The target is a methyltransferase type 11 domain-containing protein.

Target sequence: MCNIAVIEFFHHYAEVDEFKDKVVLEIGSKYVNGSVRPFIEKFLKPKLYIGIDLEPGLYVDIVTTAEAATNIFGVNRFDVVISTEVIEHVYDWQRVINAIKEVLKPGGYIYI

Starting nanobody (VHH) binder, numbered sequentially along the chain: EVQLVESGGGLVQAGGSLRLSCVASGISISSDRLAWYRQPPGNERDWVATIKDDASISADSVKGRFTVSRDNAKNTLYLQMNSLEPEDTATYYCWDNNNVIWGQGTLVTVSS

In silico complex, binder last:
């Protein structure tokens, strides 16, 4: 889920070389009021974009928890992880942060 | 009628190989985000692999053993399963994320 300010942030600050031909994970990807995914996929051209969320819906490729990402994907699998407005809503945010660090490749980018 | 039909399941010895097919009818899957899931006996349906265009990602549990691919001319999604283990025993389903449809499933049994 994502508001217009987050979308405008990506529009202004995300660079093509951060995303072009990269493997991207978005945590909390279900469409509610807006999404960064259409912009990123259309203009930044990642190699593969995977969205995960607790509930099924638009832009959710896999229904799972953020904490389970390492078990599902393994370590060092993504070049970029996007986790907008998720951390402040989870009980154990440290487990989410640890999972993000584990699935991210060395030198990868995090957008929180 | 729009449908996905899986085939190629069966009984195989551990260490063996199978290739599953998922033939789509009533729709074209050539540009779709497609996936394989599996449901072990008595368990929930688990994600196996996703493909979009020529890029794919697989669950850590099958990485290096399973390869997802598609043949757009035959409107067919494939799952090549090598080095099969008893834990791979499940009903395998194909999923078209764009059209929000499941196949009927094909049973794979891996014996030791």
């Amino acid at each position: 889920m994502c508001n217009i300010a987050v979308i405008e942030f990506f529009h202004h600050y995300a660079e093509v070389d951060e995303f072009k031909d990269k493997v991207v994970l978005e945590i909390g990807s279900k469409y509610v009021n807006g999404s960064v995914r259409p912009f990123i996929e259309k203009f930044l051209k990642p190699k593969l974009y995977i969205g995960i969320d607790l509930e099924p819906g638009l832009y959710v490729d896999i229904v799972t928890t953020a904490e389970a990402a390492t078990n599902i994907f393994g370590v060092n699998r993504f070049d970029v992880v996007i986790s907008t407005e998720v951390i402040e809503h989870v009980y154990d945010w440290q487990r989410v942060i640890n999972a993000i660090k584990e699935v991210l490749k060395p030198g990868g980018y995090i957008y929180i | 009628e729009v449908q996905l039909v899986e085939s190629g399941g069966g009984l195989v010895q551990a260490g063996g190989s199978l290739r599953l097919s998922c033939v789509a009818s009533g729709i074209s899957i050539s540009s779709d985000r497609l996936a394989w899931y599996r449901q072990p006996p008595g368990n929930e349906r688990d994600w196996v692999a996703t493909i979009k265009d020529d890029a794919s990602i697989s669950a850590d549990s099958v990485k290096g053993r399973f390869t997802v691919s598609r043949d757009n001319a035959k409107n067919t999604l494939y799952l090549q399963m090598n080095s099969l283990e008893p834990e791979d025993t499940a009903t395998y389903y194909c999923w078209d994320n764009n059209n929000v449809i499941w196949g009927q499933g094909t049973l794979v049994t891996v014996s030791s």

All structures and binding outcomes here are computed from modelled interfaces rather than measured.

## Step 1: A55→T, I57→F

Both edits lie in the binder's CDR2, where A55 rests against target K47 and L48, and I57 against target L48, I50, F73, R77 and F78. The variant is predicted to be detrimental to binding, so the starting design remains the running best. No reliable pose emerges to show new contacts. Both side chains grow, which may disturb the existing fit.

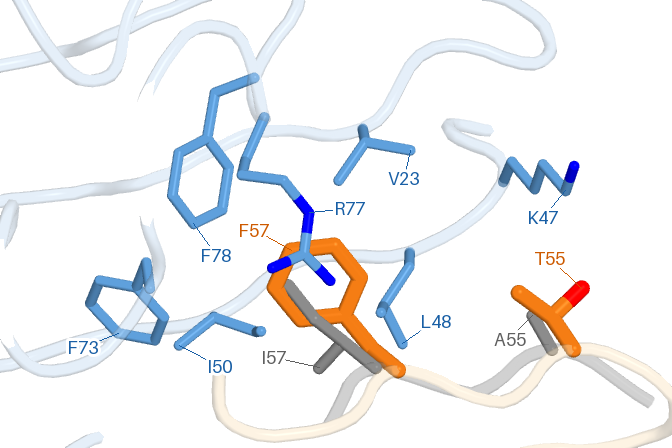
Binder edits I57→F and A55→T near target K47, L48, I50 and F73, with old side chains gray, new ones orange and target residues blue. Only one of the repeated predictions is pictured each time, with dashes for its possible hydrogen bonds; the discussion ignores those that don't recur across predictions.

## Step 2: S31→D, N97→L

S31 in CDR1 has no stable contact, and N97 in CDR3 only grazes target V60 and D61. Modelled engagement of the target wanes sharply, and the edits are dropped. The variant cannot be placed with confidence, and such sparse original contacts do not explain the loss.

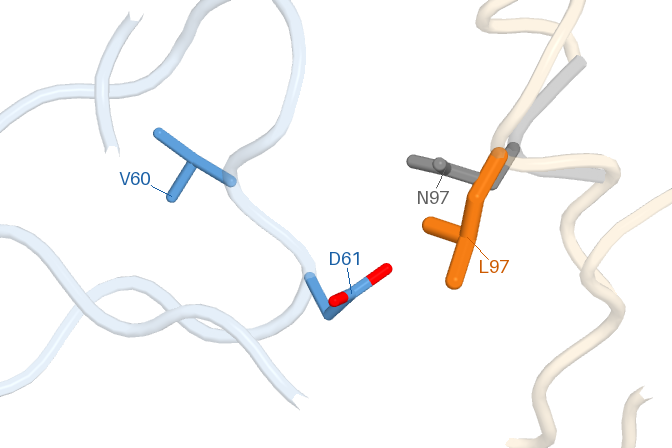
Binder edit N97→L beside target V60 and D61.

## Step 3: S28→D, I57→Y, N97→L

S28 in CDR1 makes no lasting contact, binder I57 sits on the hydrophobic patch around target I50 and F73, and binder N97 brushes target V60 and D61. The predicted change in binding is a large decrease, leaving the running best unchanged. The pose is uncertain, and the three effects cannot be separated.

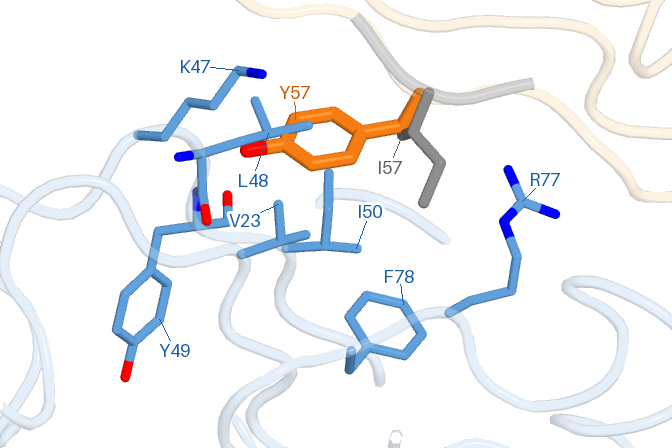
Binder edit I57→Y, overlaid on the earlier pose, near target L48, I50, R77 and F78.

## Step 4: I57→Y, N97→L

The same edits at the hydrophobic patch and beside target D61 recur, with binder S28 intact. This pair is expected to make the binder bind much worse and is not kept. No dependable pose is available, but the loss evidently does not require S28→D.

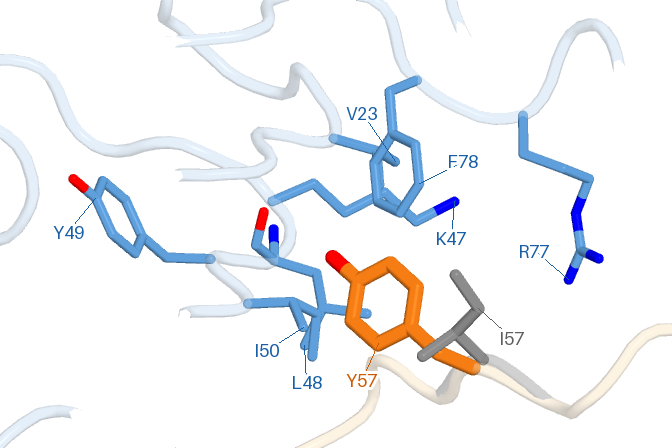
Binder edit I57→Y, superimposed on the earlier pose, beside target K47, L48, Y49 and I50.

## Step 5: R33→L, I57→E, S58→M

R33 in CDR1 forms salt bridges with target E41 and D61 and a hydrogen bond to the target Y49 backbone. Binder I57 covers the hydrophobic patch, and binder S58 has a backbone hydrogen bond with target R77. The computed verdict is strongly detrimental, and the variant is discarded. Its placement is unresolved, but removing salt bridges and putting a charge on a nonpolar surface are both plausible costs.

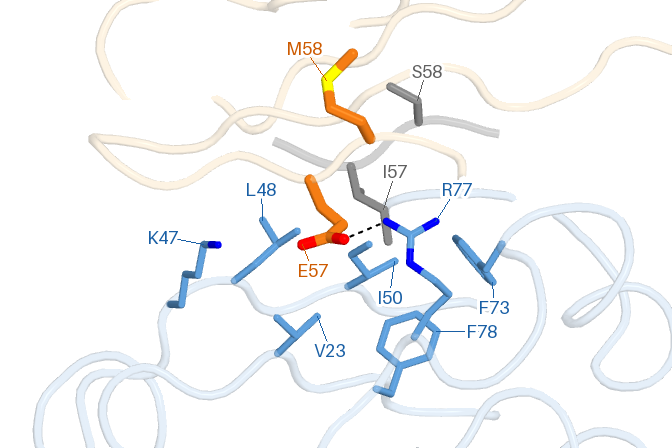
Binder edits I57→E and S58→M near target L48, I50, F73 and R77.

## Step 6: S56→A, S58→A, A59→Y

In CDR2, S56 lightly touches target L48, S58 makes its backbone bond with target R77, and A59 skims target I72. Predicted engagement falls steeply, so the starting design stands. The model offers no trustworthy pose. Alanine can preserve backbone bonds, so altered loop shape or the bulk of tyrosine may matter more.

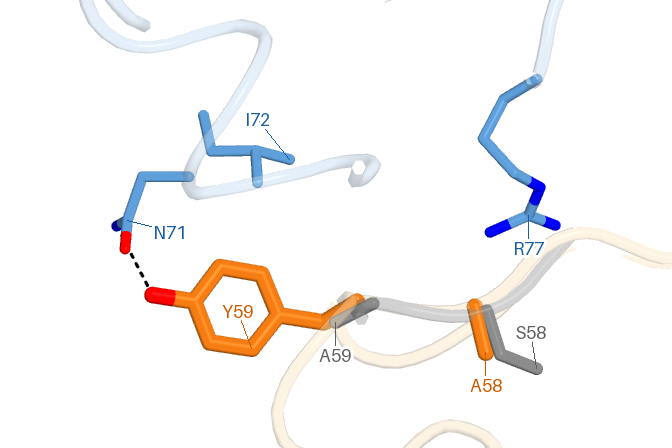
Binder edits A59→Y and S58→A near target N71, I72 and R77.

## Step 7: K52→M, A55→V, I57→V

K52 in CDR2 just reaches target L48, while binder A55 and I57 lie against that residue and its neighbors. Modelled binding shows a large decrease, and none of the edits is retained. New contacts cannot be assigned, though the shorter valine at position 57 may cover the hydrophobic patch less fully.

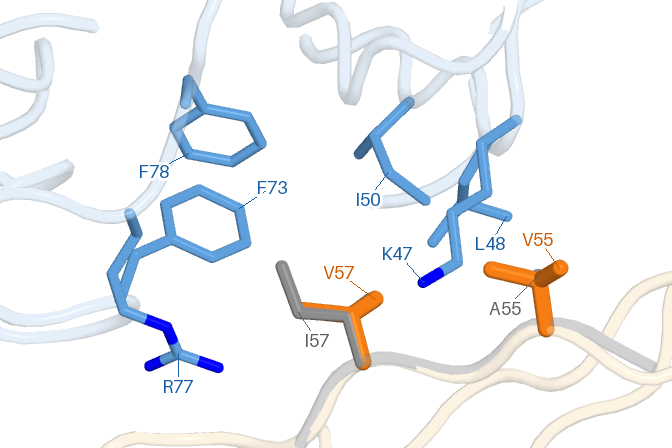
Binder edits I57→V and A55→V, overlaid on the earlier pose, near target K47, L48, I50 and F73.

## Step 8: A55→T, A59→G

Binder A55 contacts target K47 and L48, and binder A59 is in marginal contact with target I72. The variant is predicted to bind far worse and is set aside. No clear pose results. A β-branched threonine may fit the loop poorly, or glycine may loosen it.

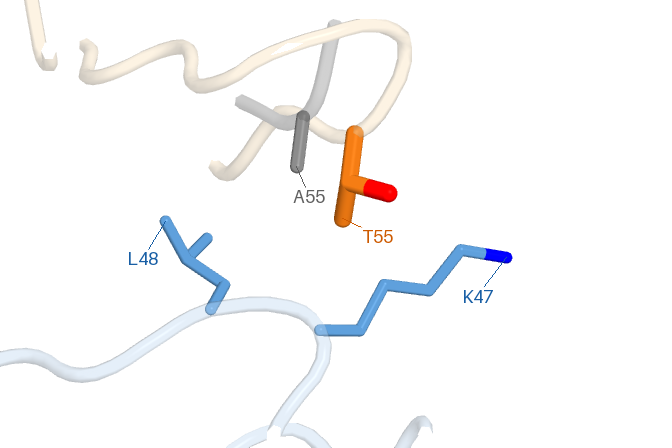
Binder edit A55→T beside target K47 and L48.

## Step 9: K52→F, A55→T, N97→T

Binder K52 grazes target L48, binder A55 leans on target K47 and L48, and binder N97 skims target V60 and D61. The combination is computed to be detrimental, and the running best holds. The pose is again uncertain. Every variant containing A55→T has lost ground, which casts suspicion on it, but it never appears alone.

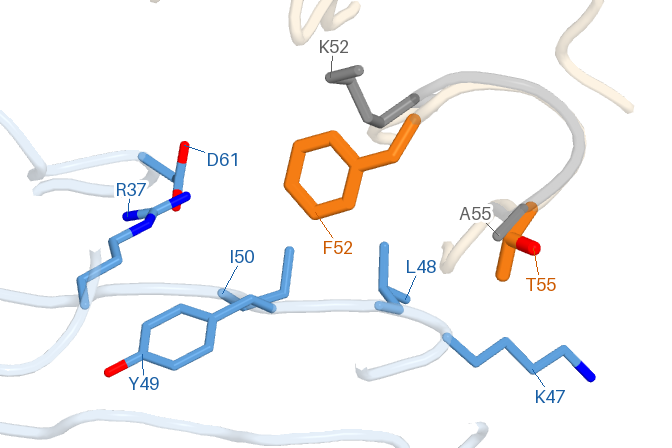
Binder edits K52→F and A55→T near target K47, L48, I50 and D61.

## Step 10: I57→Y, S58→Y

Tyrosines replace binder I57, on the hydrophobic patch, and binder S58, which has the backbone bond with target R77. Engagement is predicted to weaken greatly, and the pair is rejected. Without a settled pose, one can only infer that adjacent large rings may be hard to accommodate in this version of CDR2.

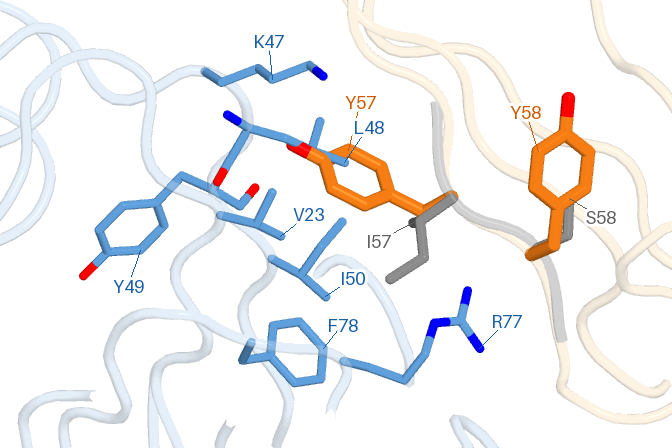
Binder edits I57→Y and S58→Y, overlaid on the earlier pose, near target L48, I50, R77 and F78.

## Step 11: R33→T, N97→L

Binder R33 pairs with target E41 and D61, and binder N97 lies at the edge of target V60 and D61. The expected change in binding is a large decrease, so neither edit is adopted. The variant has no reliable placement. Threonine is short and neutral, and the loss of the salt bridges probably contributes.

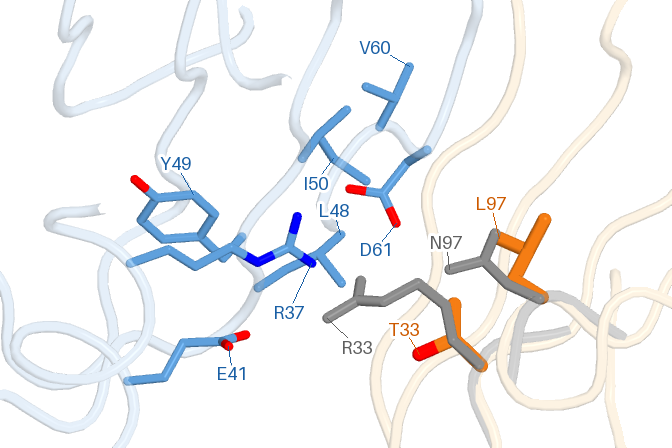
Binder edits R33→T and N97→L, overlaid on the earlier pose, near target E41, Y49, V60 and D61.

## Step 12: K52→I, I57→Y

Binder K52 makes only glancing contact with target L48, whereas binder I57 meets target L48, I50, F73, R77 and F78. These edits are predicted to make the binder bind better, and the variant becomes the running best.

The pose shifts. Binder I52 now lies against target I50 and D61, and binder Y57 against target I50, I62, I72 and F73. Binder T50 gains contact with target I62 and a hydrogen bond to the target D61 backbone, while framework Y37 gives up its bond to that backbone and meets target V63. Binder W47 loses target F73, and binder A55 loses target K47.

Since I57→Y fared poorly with other partners, isoleucine at 52 may supply nonpolar packing that favors a pose with room for the ring. Neither edit is tested alone.

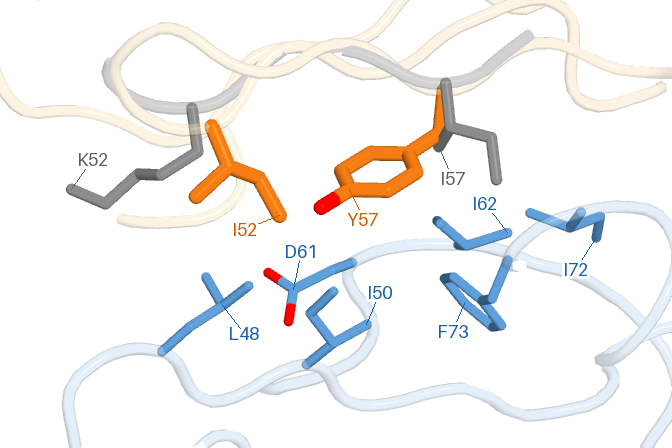
Binder edits I57→Y and K52→I, with the old binder overlaid on the new pose, near target I50, D61, I62, I72 and F73.

## Step 13: T50→Y, Y57→K

T50 in CDR2 bonds to the target D61 backbone and touches target I62, while binder Y57 rests among target I50, I62, I72 and F73. The modelled verdict is strongly detrimental, and the step 12 design is retained. No convincing pose is found. Tyrosine may be too large at 50, and lysine brings a charge to a hydrophobic site.

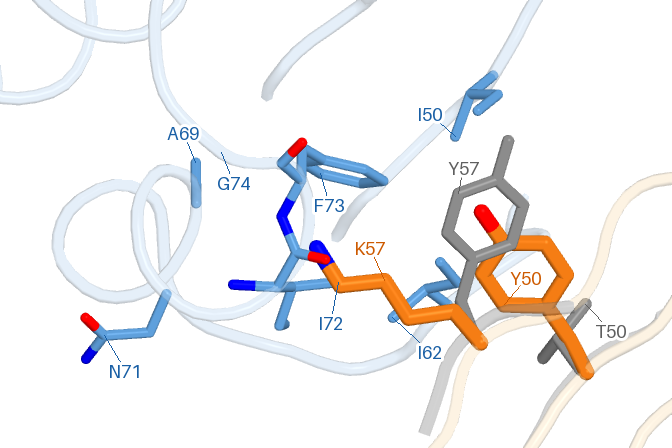
Binder edits Y57→K and T50→Y, overlaid on the earlier pose, near target I50, I62, I72 and F73.

## Step 14: I52→T, N97→L

Binder I52 contacts target I50 and D61, and in this pose binder N97 hydrogen-bonds to target D61. Computed engagement drops sharply, so both edits are dropped. The new contacts are unknown, but the smaller, more polar threonine may give up the packing that isoleucine provides.

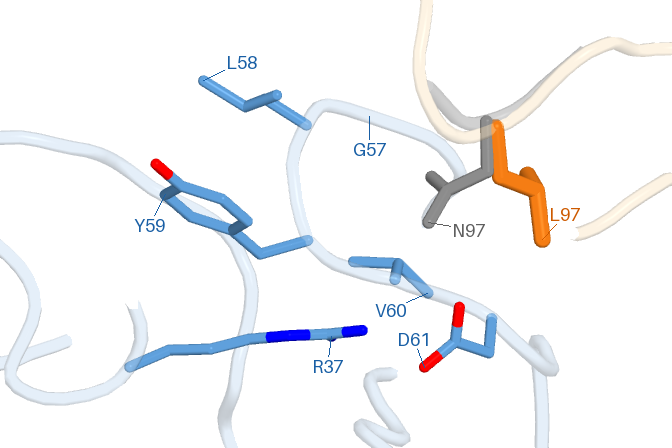
Binder edit N97→L, overlaid on the earlier pose, near target R37, V60 and D61.

## Step 15: R33→W, W95→S

Binder R33 holds a salt bridge with target D61 and a bond to the target Y49 backbone, and W95 in CDR3 lies against target G57. Predicted binding undergoes a large decrease, and the running best is unchanged. The pose is undetermined. Tryptophan cannot replace the charge pairing, a likely cost, although shrinking residue 95 may also contribute.

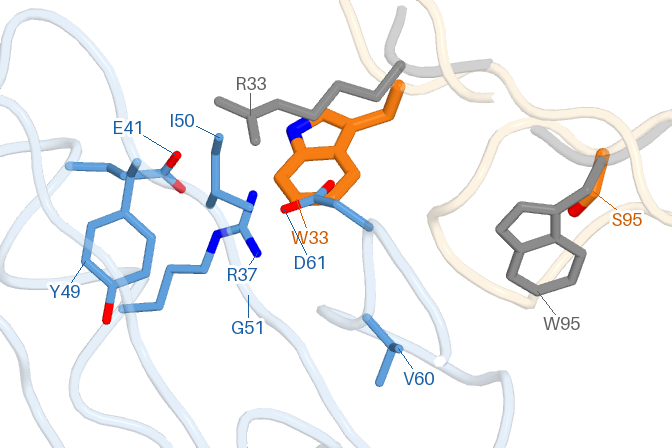
Binder edits R33→W and W95→S, overlaid on the earlier pose, near target R37, E41, Y49 and D61.

## Step 16: R33→M, N97→S, V100→L

Binder R33 and N97 both make polar contacts with target D61, and V100 in CDR3 touches target L58. The variant is expected to bind much worse and is not carried forward. It cannot be positioned reliably. Methionine keeps much of arginine's length, hinting that reach without charge is insufficient, though the other edits confound this reading.

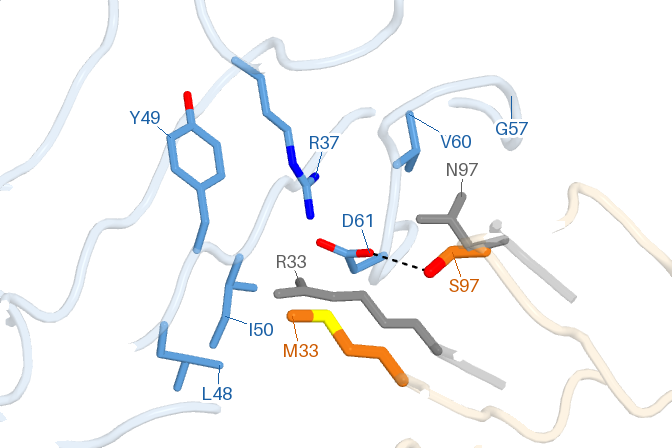
Binder edits R33→M and N97→S near target R37, Y49, V60 and D61.

## Step 17: A55→L, S58→Y, N97→L

In the running best, binder A55 and S58 have no persistent contacts, and binder N97 hydrogen-bonds to target D61. The predicted verdict is beneficial, and all three edits enter the running best.

Binder L55 reaches target L48, binder Y58 grazes target I72, and binder L97 rests against target D61 without the hydrogen bond. The new leucine-to-leucine contact is a plausible source of the gain, but it is not isolated. N97→L and S58→Y both appeared in losing variants, so they may be passengers here or may depend on their context.

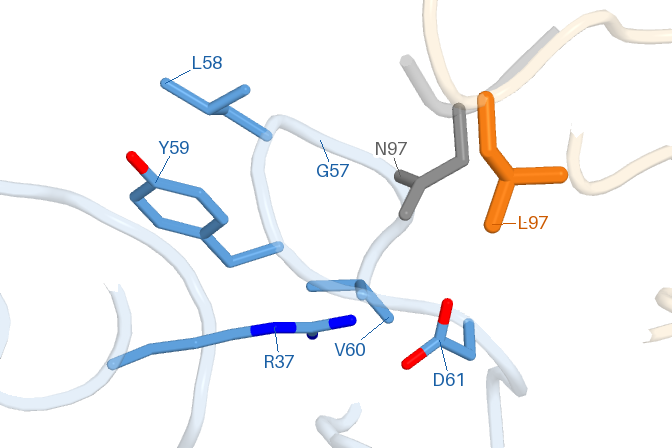
Binder edit N97→L near target L58, Y59, V60 and D61.

## Step 18: R33→I, Y57→L

Binder R33 engages target D61 and the target Y49 backbone, while binder Y57 covers target I50, I62, I72 and F73. Modelled engagement wanes greatly, and the step 17 design stays. No firm pose is obtained. Isoleucine cannot make arginine's polar bonds, and leucine may fill the patch less well than a ring.

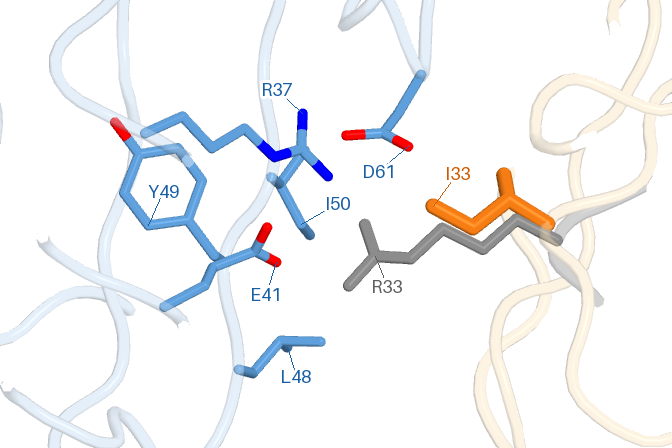
Binder edit R33→I, overlaid on the earlier pose, near target R37, E41, Y49 and D61.

## Step 19: S56→T, W95→L

Neither S56 in CDR2 nor W95 in CDR3 keeps a steady contact with the target in the running best. The predicted change in binding is an increase, and both edits are kept. Binder T56 and L95 also lack stable contacts, so direct interactions do not explain the gain. An effect on loop conformation is possible.

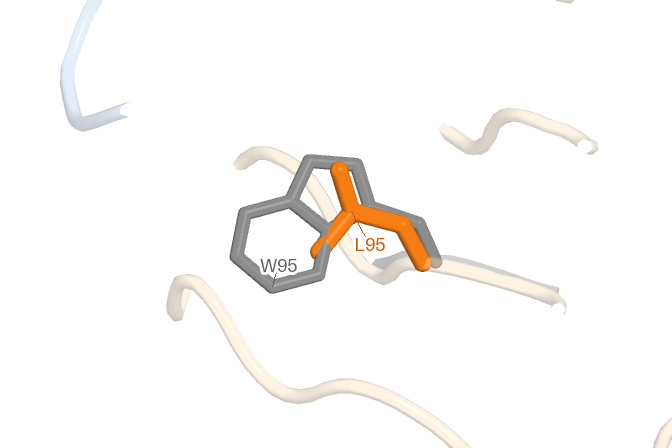
Binder edit W95→L, with no target residue near enough to be drawn.

## Overall design and target preferences

The overall best design combines K52→I, A55→L, S56→T, I57→Y, S58→Y, W95→L and N97→L. It is predicted to bind far better than the starting design, and its interface is modelled with confidence.

Final sequence: EVQLVESGGGLVQAGGSLRLSCVASGISISSDRLAWYRQPPGNERDWVATIIDDLTYYADSVKGRFTVSRDNAKNTLYLQMNSLEPEDTATYYCLDLNNVIWGQGTLVTVSS

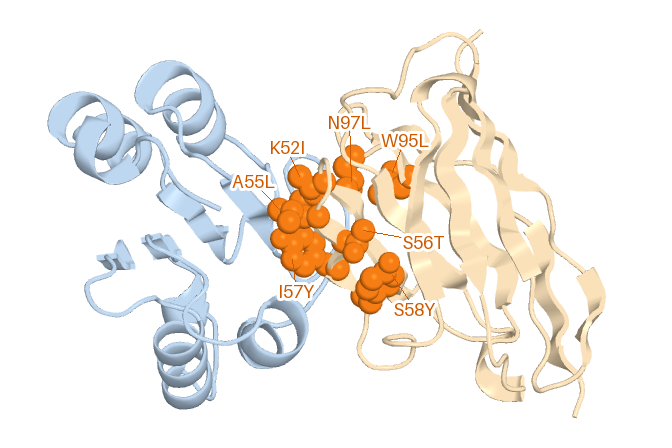
The whole final complex, with the target pale blue, the binder pale orange and side chains that differ from the start as orange spheres.

The predictions favor a binder that combines a charged anchor with broad nonpolar coverage. The anchor is binder R33, which, despite the nearby positive charge of target R37, pairs with target E41 and D61 and bonds to the target Y49 backbone. Every variant replacing it is predicted to bind far worse, although each also carries other edits. Binder T50 adds a hydrogen bond to the target D61 backbone, a role that appears to suit a small polar residue.

Nonpolar coverage centers on target strand residues L48, I50 and I62 and helix residues I72 and F73. Here the predictions favor isoleucine at binder position 52 together with tyrosine at 57, and leucine at 55. Framework Y37 contacts target V63, framework W47 meets target I62 and I72, and framework K63 bonds to the target N71 backbone. Binder L97, V100 and W102 extend the packing to target D61, L58 and P56, respectively.

The combinations disfavored by the predictions are those that remove binder R33 or include a charge at 57, a bulky ring at 50, threonine at 52, or a β-branched residue at 55. These are inferences from grouped edits, and context matters: I57→Y and N97→L each occur repeatedly in poor variants, yet both belong to the design with the best predicted binding.